Substitutions in an antibody Fv directed at a Cro/Cl family transcriptional regulator

The target was a Cro/Cl family transcriptional regulator, or possibly one domain of it. The site combined a helical surface of charged and small nonpolar residues with neighboring loops and an aspartate-rich C-terminal tail. All structures and binding outcomes described here came from computational prediction, not measurement.

Target sequence: MSIEQIISRLKACPEIRTKTRIAEICGVTIQAVRGWKRIPSEHCRRLEVAACGAVTRYEMRPDVFGPAFNDDSDLTAA

Starting Fv: VH: QVQLVQSGAEVKKPGSSVKVSCKASGGISKNYSISWVRQAPGQGLEWMGSIDMTYLTPNYAQKFQGRVTITADESTSTAYMELSSLRSEDTAVYYCARAYRGVLSHWGQGTLVTVSS VL: DIQMTQSPSSVSASVGDRVTITCRASQGISDYLNWYQQKPGKAPKLLIYAADLLRSGVPSRFSGSGSGTDFTLTISSLQPEDFATYYCQQSYRGITFGQGTKVEIK

In silico complex, binder last:
């Protein structure tokens, strides 16, 4: 999935809607977001939660997170 | 927009069971859970359990293990919570909430269950 | 189970006051901490998730901070509509709520 497709899907989420909000969630400038070739892996979890799972970390960075059960032990909530 | 609509209020006798429904609609993700949270009069919020709406896997708070059964019908996006062996201390408002990784972003209107003899 | 302890249990404050509510977890929960507001007769409403992320549409006078075991909800300038009960909730292992903090008008 291209960076453009990922950003478009994130912006479709009611909690997100804009690149400005993406920048807020990630704690970066909007200029940083505009320059992304890929979502930085350290931001993926917070974006995933803000999207209510509509875009997952595995979709954003499959090269970092791999398959969905790559021993992601920090997720124990129901 | 995401909406959760619960079944109506119920009056029950001690020793009986109650089954509350929660229909979820809206939203762009199908990867979510429905959590059940109750609140006795004048008291705080108490999580009872949850069900994953993709895999239909329930998870129960230890306090309610053995008395609560949480199920779902994925075709209607409806979750159910059944509490058995009711006591007067089970009198509470029962909420359902849509959750993703334990963030309860959308809540139903609540269902009052009154247990009295 | 992870226990969540809020303080204070209640606070009496005036419009315009800064209100601080704390939440302590019995073990480390990273930033898997959420805050809810509940008004009488209403369902709880999510305010803050992931310890410090303000939900879209929530006024900027609300803020969250903390990581690990100690967390804070701050209302920078209390408004009349902010009189409510506030709950923290962890999602690190299962789900546990704090006992609540009632914010009342002085």
């Amino acid at each position: 999935m291209s960076i453009e497709q990922i950003i478009s899907r994130l912006k479709a989420c009611p909690e997100i809607r804009t690149k400005t909000r993406i920048a807020e969630i990630c704690g970066v400038t909007i200029q940083a977001v505009r320059g992304w070739k890929r979502i930085p892996s350290e931001h993926c979890r917070r974006l995933e939660v803000a999207a209510c799972g509509a875009v997952t970390r595995y979709e954003m960075r499959p090269d970092v997170f791999g398959p969905a059960f790559n021993d992601d032990s920090d997720l124990t909530a129901a | 927009q995401v909406q959760l609509v619960q079944s109506g209020a119920e009056v029950k006798k001690p020793g009986s069971s109650v089954k509350v429904s929660c229909k979820a609609s809206g939203g762009i993700s199908k990867n979510y859970s429905i959590s059940w949270v109750r609140q006795a009069p004048g008291q705080g919020l108490e999580w009872m359990g949850s069900i994953d709406m993709t895999y239909l896997t329930p998870n129960y708070a230890q306090k309610f293990q053995g008395r609560v059964t949480i199920t779902a019908d994925e075709s209607t996006s409806t979750a159910y919570m059944e509490l058995s062996s009711l006591r007067s201390e089970d009198t509470a408002v029962y909420y359902c909430a849509r959750a993703y990784r334990g963030v309860l972003s959308h809540w139903g209107q609540g269902t009052l269950v009154t247990v009295s003899s | 189970d992870i226990q969540m302890t809020q303080s204070p249990s209640s606070v009496s404050a005036s419009v315009g006051d800064r209100v601080t509510i704390t939440c302590r977890a019995s073990q480390g929960i990273s930033d898997y901490l959420n805050w809810y507001q509940q008004k009488p007769g209403k369902a709880p409403k999510l305010l803050i998730y992931a310890a410090d992320l303000l939900r879209s549409g929530v006024p900027s006078r609300f803020s969250g901070s903390g990581s690990g075991t100690d967390f804070t909800l701050t209302i920078s300038s209390l408004q009349p509509e902010d009189f409510a009960t506030y709950y923290c909730q962890q999602s690190y292992r299962g789900i546990t709520f704090g006992q609540g903090t009632k914010v009342e008008i002085k």

Residues were numbered sequentially along each chain, not by an antibody scheme. HC and LC mark the antibody's heavy and light chains, and residues without either label belong to the target. Each variant was built on and compared with the baseline, the best design up to that point.

LC D52E lengthened a CDR-L2 aspartate that formed a salt bridge with Arg46. The variant was predicted to bind far worse and was discarded. No reliable pose emerged. Since the charge was preserved, the extra methylene may have put the carboxylate out of position.

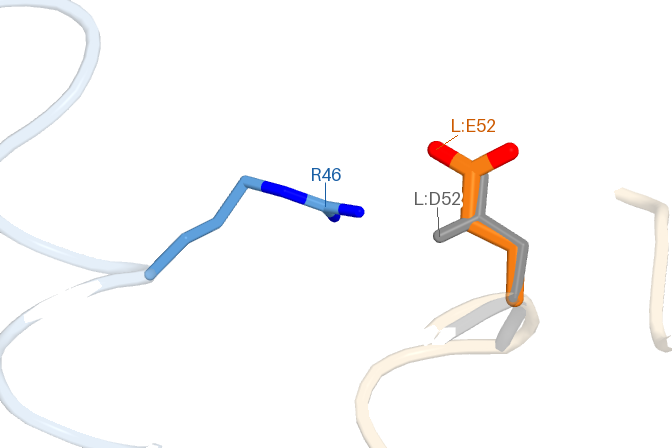
LC D52E overlaid on the baseline pose near Arg46, with the old side chain in gray, the new one in orange and target residues in blue. Here and below, any dashes link polar atoms that lie close in one sampled model; the text follows the consensus of the predictions, so the two can differ.

HC S105I replaced a CDR-H3 serine that only grazed Cys52. This was predicted to be harmful and was not kept. The model could not place the antibody with confidence, and so marginal a contact did little to explain the loss.

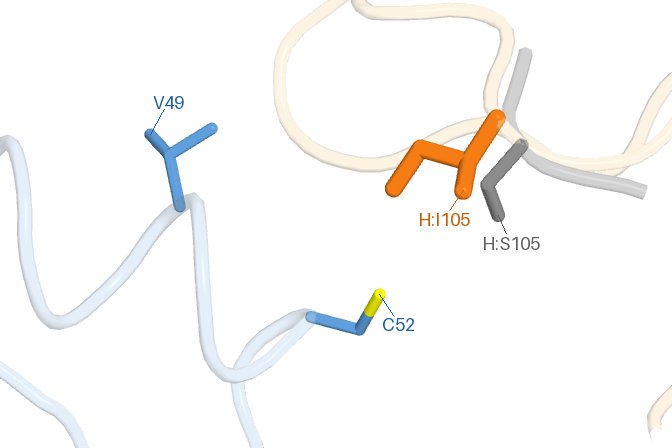
HC S105I with Val49 and Cys52.

LC Y49W altered a framework tyrosine that hydrogen-bonded to Glu15 and lay against Glu15, Val49 and Ala50. It was computed to be highly unfavorable, and the tyrosine stayed. The binding mode became uncertain. Tryptophan lacks the hydroxyl, and its larger ring probably fitted this surface poorly.

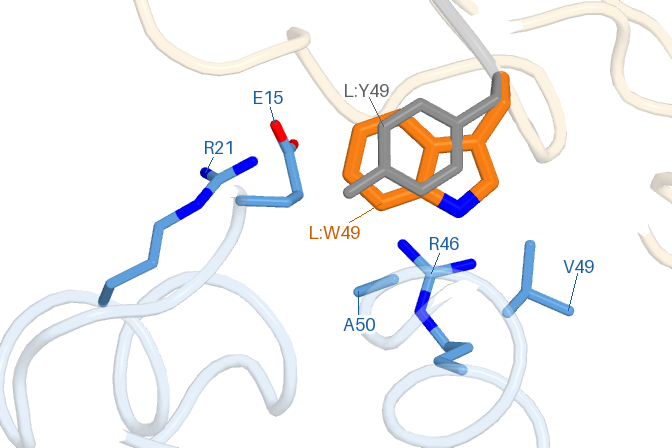
LC Y49W overlaid on the baseline pose, with Glu15, Val49 and Ala50.

LC R93T removed a CDR-L3 arginine that brushed Thr76. The substitution was predicted to be deleterious and was dropped. It yielded no dependable pose, a result that the arginine's faint contact did not account for.

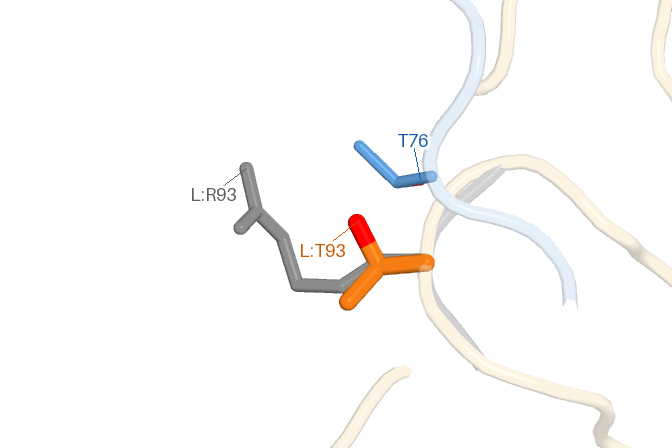
LC R93T overlaid on the baseline pose beside Thr76.

HC Y100P replaced a CDR-H3 tyrosine that hydrogen-bonded to Glu48 and rested on Glu48, Cys52 and Gly53. Binding was predicted to be much worse, so the baseline stood. The complex could not be modelled convincingly. Proline offers neither the aromatic face nor the hydroxyl, and may also have distorted the loop.

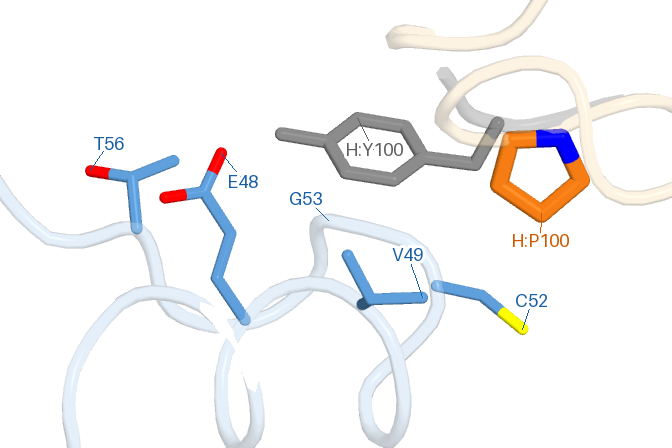
HC Y100P overlaid on the baseline pose, with Glu48, Cys52 and Gly53.

LC Y32F took the hydroxyl from a CDR-L1 tyrosine that touched Arg45 and Asp74 and hydrogen-bonded to the latter. This was predicted to be beneficial, and the variant became the baseline. The pose shifted: LC Phe32 met Ala77, HC Ser29 gained a hydrogen bond to the Gly53 backbone, and HC Tyr55 reached Asn70. The gain may have come from this resettling more than from the ring itself.

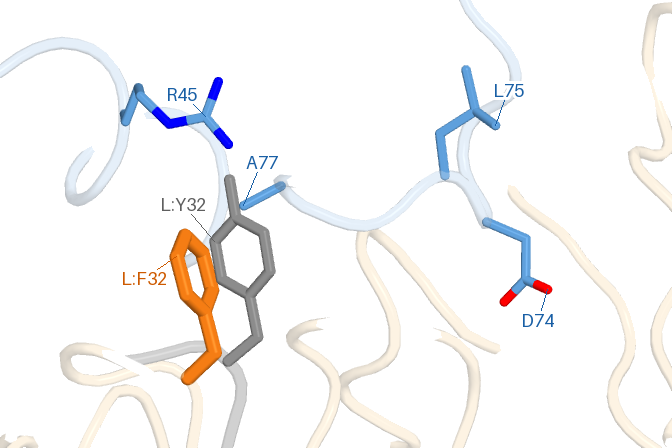
LC Y32F with Arg45, Asp74 and Ala77.

In HC Y100W/LC L54G, the tyrosine had bonded to Glu48 and covered Glu48, Val49, Cys52 and Gly53, while the CDR-L2 leucine had made a backbone hydrogen bond with Arg21. The pair was computed to be very unfavorable and was rejected. No trustworthy pose was found. A bulkier ring or a more flexible CDR-L2 could have been responsible, and the effects were not separable.

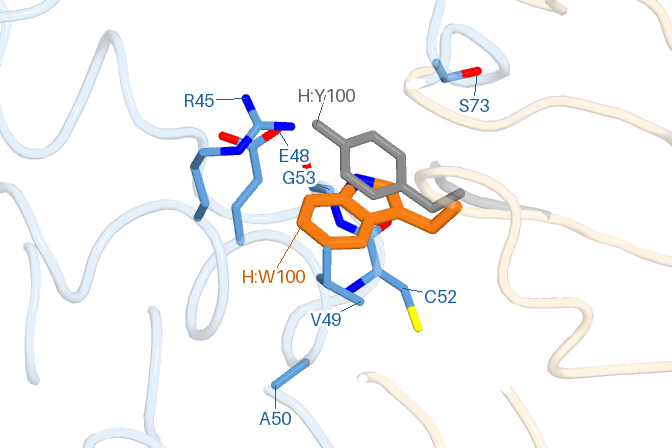
HC Y100W overlaid on the baseline pose, with Glu48, Val49, Cys52 and Gly53.

HC R101E reversed the charge of a CDR-H3 arginine that formed salt bridges with Glu48 and Asp71 and touched Val49, but also lay near Arg57. The variant was predicted to bind far better and was adopted. In a shifted pose, HC Glu101 paired with Arg57 and kept the Val49 contact, though it now sat near the like-charged Glu48. Turning repulsion from Arg57 into attraction apparently outweighed the lost salt bridges.

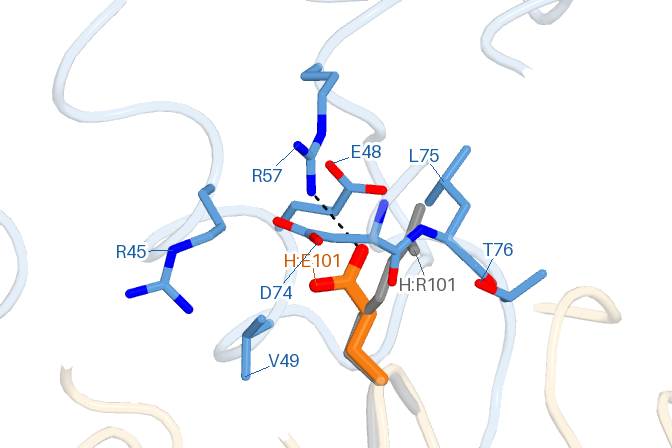
HC R101E with Glu48, Val49 and Arg57.

LC D52G removed the side chain that paired with Arg46. The substitution was predicted to be harmful, so aspartate was retained. Glycine made no persistent target contact. Together with the glutamate result, this suggested that both the charge and the short reach of aspartate mattered.

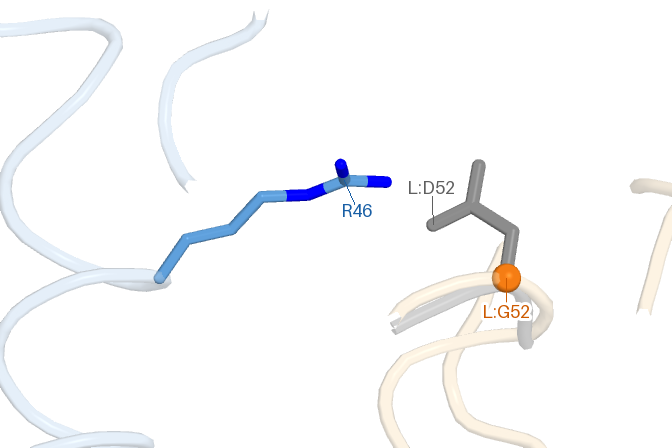
LC D52G beside Arg46.

HC Y55K/LC Y92R exchanged tyrosines in CDR-H2 and CDR-L3, neither of which then contacted the target consistently. The combination was predicted to be helpful, and both were carried forward. The new residues made no lasting contacts either. Long-range attraction to the acidic tail was one possible reason, but neither substitution could be credited alone.

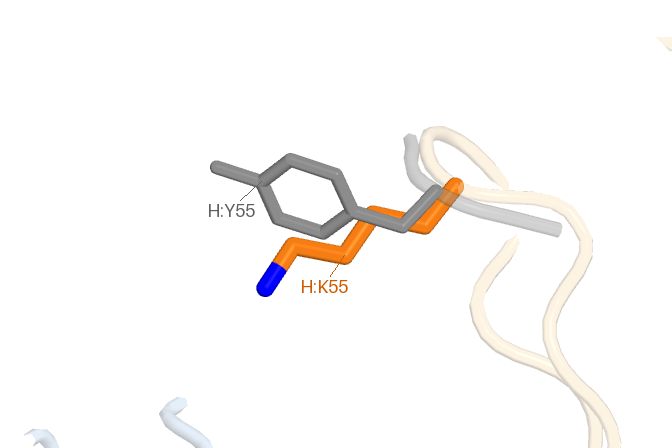
HC Y55K, with no target residue close enough to be drawn.

HC Y100R put arginine in place of the tyrosine, which still bonded to Glu48 and lay on Glu48, Cys52, Gly53 and Thr76. It was predicted to be strongly deleterious and was set aside. The antibody's placement was unresolved. Although arginine could in principle pair with Glu48, a flexible charged chain was probably a poor replacement for the flat ring.

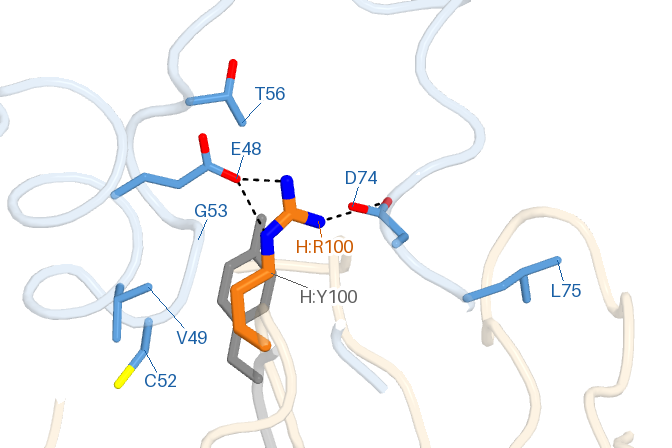
HC Y100R with Glu48, Cys52 and Gly53.

LC F32Y restored the hydroxyl to a ring that now leaned on Arg45. The reversion was predicted to be neutral, and phenylalanine remained. Tyrosine made the same contact without regaining the Asp74 hydrogen bond, suggesting that the earlier advantage of phenylalanine depended on the surrounding sequence and pose.

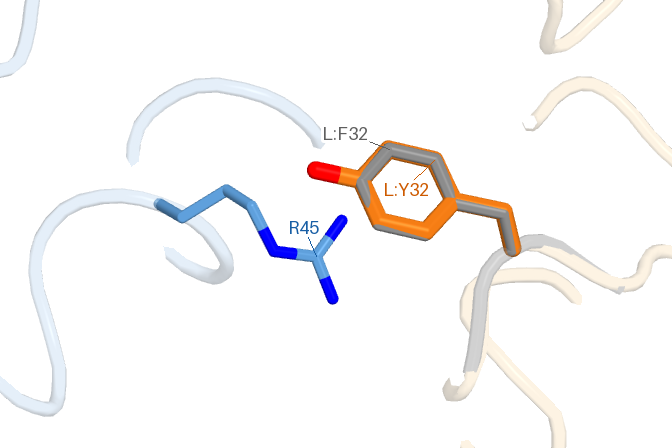
LC F32Y beside Arg45.

HC Y100L/LC G94R changed the tyrosine on Glu48, Cys52, Gly53 and Thr76, along with a CDR-L3 glycine that skimmed Ala78. Much worse binding was predicted, and neither was kept. HC Leu100 touched Glu48 and Cys52 without the hydrogen bond, and LC Arg94 only grazed the tail. HC Glu101 moved from Glu48 toward Arg45, while HC Ile28 lost Cys13 and HC Ser29 its packing on Ala54. Loss of the tyrosine plausibly loosened this edge, although the arginine may have contributed.

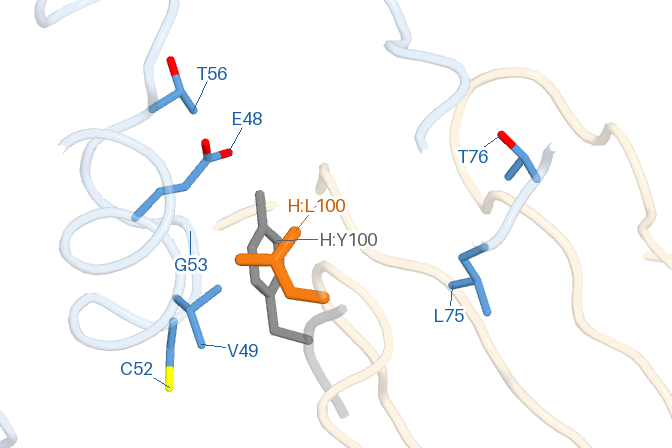
HC Y100L with Glu48, Cys52, Gly53 and Thr76.

HC N59D added a negative charge at a CDR-H2 position without stable target contact. It was predicted to be harmless but offered no gain, leaving the baseline unchanged. The aspartate likewise found no partner, which probably explained the lack of effect.

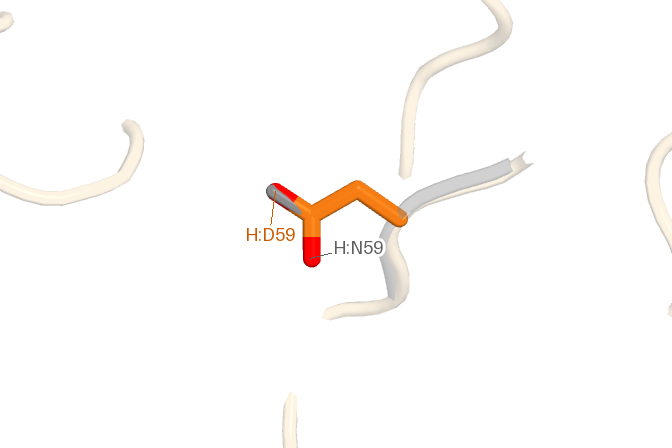
HC N59D with the earlier binder overlaid on the new pose and no target residue close enough to be drawn.

LC A50L enlarged a CDR-L2 alanine that scarcely reached Arg45 and Arg46. This was computed to be favorable and entered the baseline. Leucine settled against Arg46 and Val49, while HC Val103 lost its contact with Val49. The larger nonpolar side chain likely filled space over the valine and the aliphatic stem of the arginine.

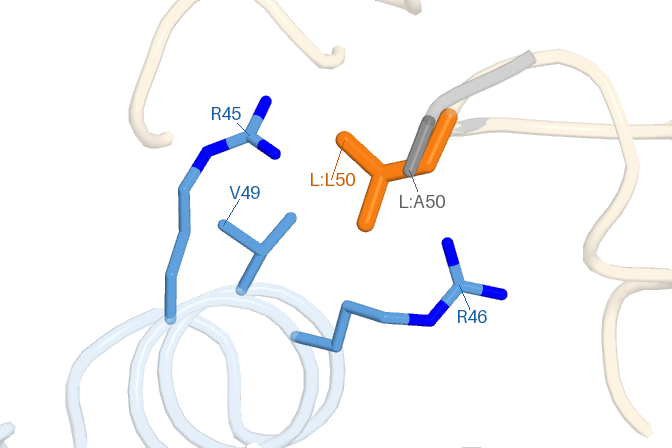
LC A50L with Arg45, Arg46 and Val49.

HC S33G removed a CDR-H1 side chain that rested on Ala78. Its effect was predicted to be neutral, and serine was kept. The pose shifted, leaving the glycine in faint contact with Ala77 and Ala78. HC Glu101 gained a main-chain hydrogen bond with Ala77 and LC Leu53 lost Arg46, changes that may have offset each other.

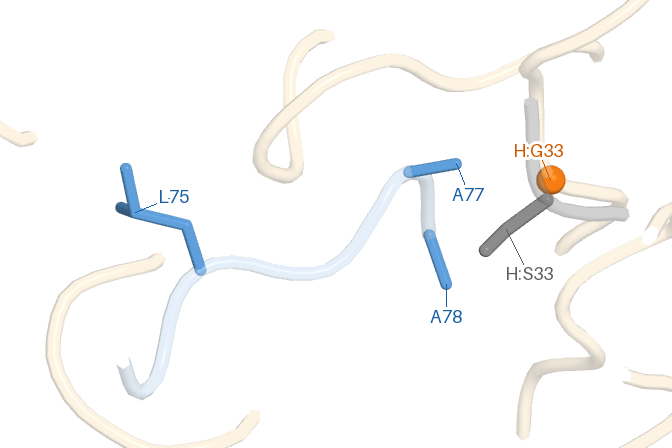
HC S33G with Leu75, Ala77 and Ala78.

HC K55Y reverted a lysine that by then touched Asp72. The variant was predicted to bind about equally well and was not adopted. Tyrosine held no steady contact, so the Asp72 contact seemed dispensable. This pointed toward LC Arg92 as the source of the earlier joint gain, although the background had since changed.

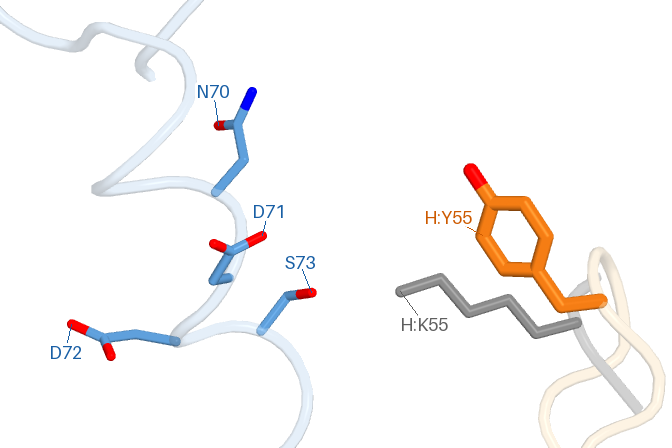
HC K55Y with Asn70, Asp71, Asp72 and Ser73.

The best design carried HC Y55K/R101E and LC Y32F/A50L/Y92R. It was predicted to bind far better than the starting Fv, with a confidently modelled interface.

Final Fv: VH: QVQLVQSGAEVKKPGSSVKVSCKASGGISKNYSISWVRQAPGQGLEWMGSIDMTKLTPNYAQKFQGRVTITADESTSTAYMELSSLRSEDTAVYYCARAYEGVLSHWGQGTLVTVSS VL: DIQMTQSPSSVSASVGDRVTITCRASQGISDFLNWYQQKPGKAPKLLIYLADLLRSGVPSRFSGSGSGTDFTLTISSLQPEDFATYYCQQSRRGITFGQGTKVEIK

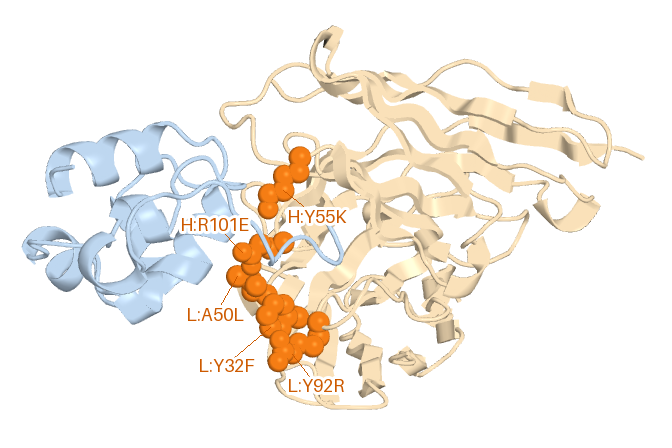
The final complex, with the target in pale blue, the antibody in pale orange and side chains that differ from the start as orange spheres.

Overall, the predictions favored acidic side chains facing the target's arginines: glutamate at HC 101 for Arg57, and specifically aspartate at LC 52 for Arg46. They favored tyrosine at HC 100 and LC 49, each combining ring packing with a hydrogen bond, to Glu48 and Glu15 respectively. Leucine at LC 50 suited the surface of Arg46 and Val49, and either phenylalanine or tyrosine at LC 32 served against Arg45 in the later pose. LC Asp31 paired with Arg45, and HC Ser35 and HC Ser50 bonded to the Ala77 backbone, but these positions were never varied.

The predictions disfavored replacing HC Tyr100 or LC Tyr49, lengthening or removing the LC Asp52 side chain, and placing a positive charge near Arg57. Isoleucine at HC 105 and threonine at LC 93 were also disfavored despite the sparse contacts there, whereas the single substitutions tried at HC 33, 55 and 59 were tolerated without predicted benefit.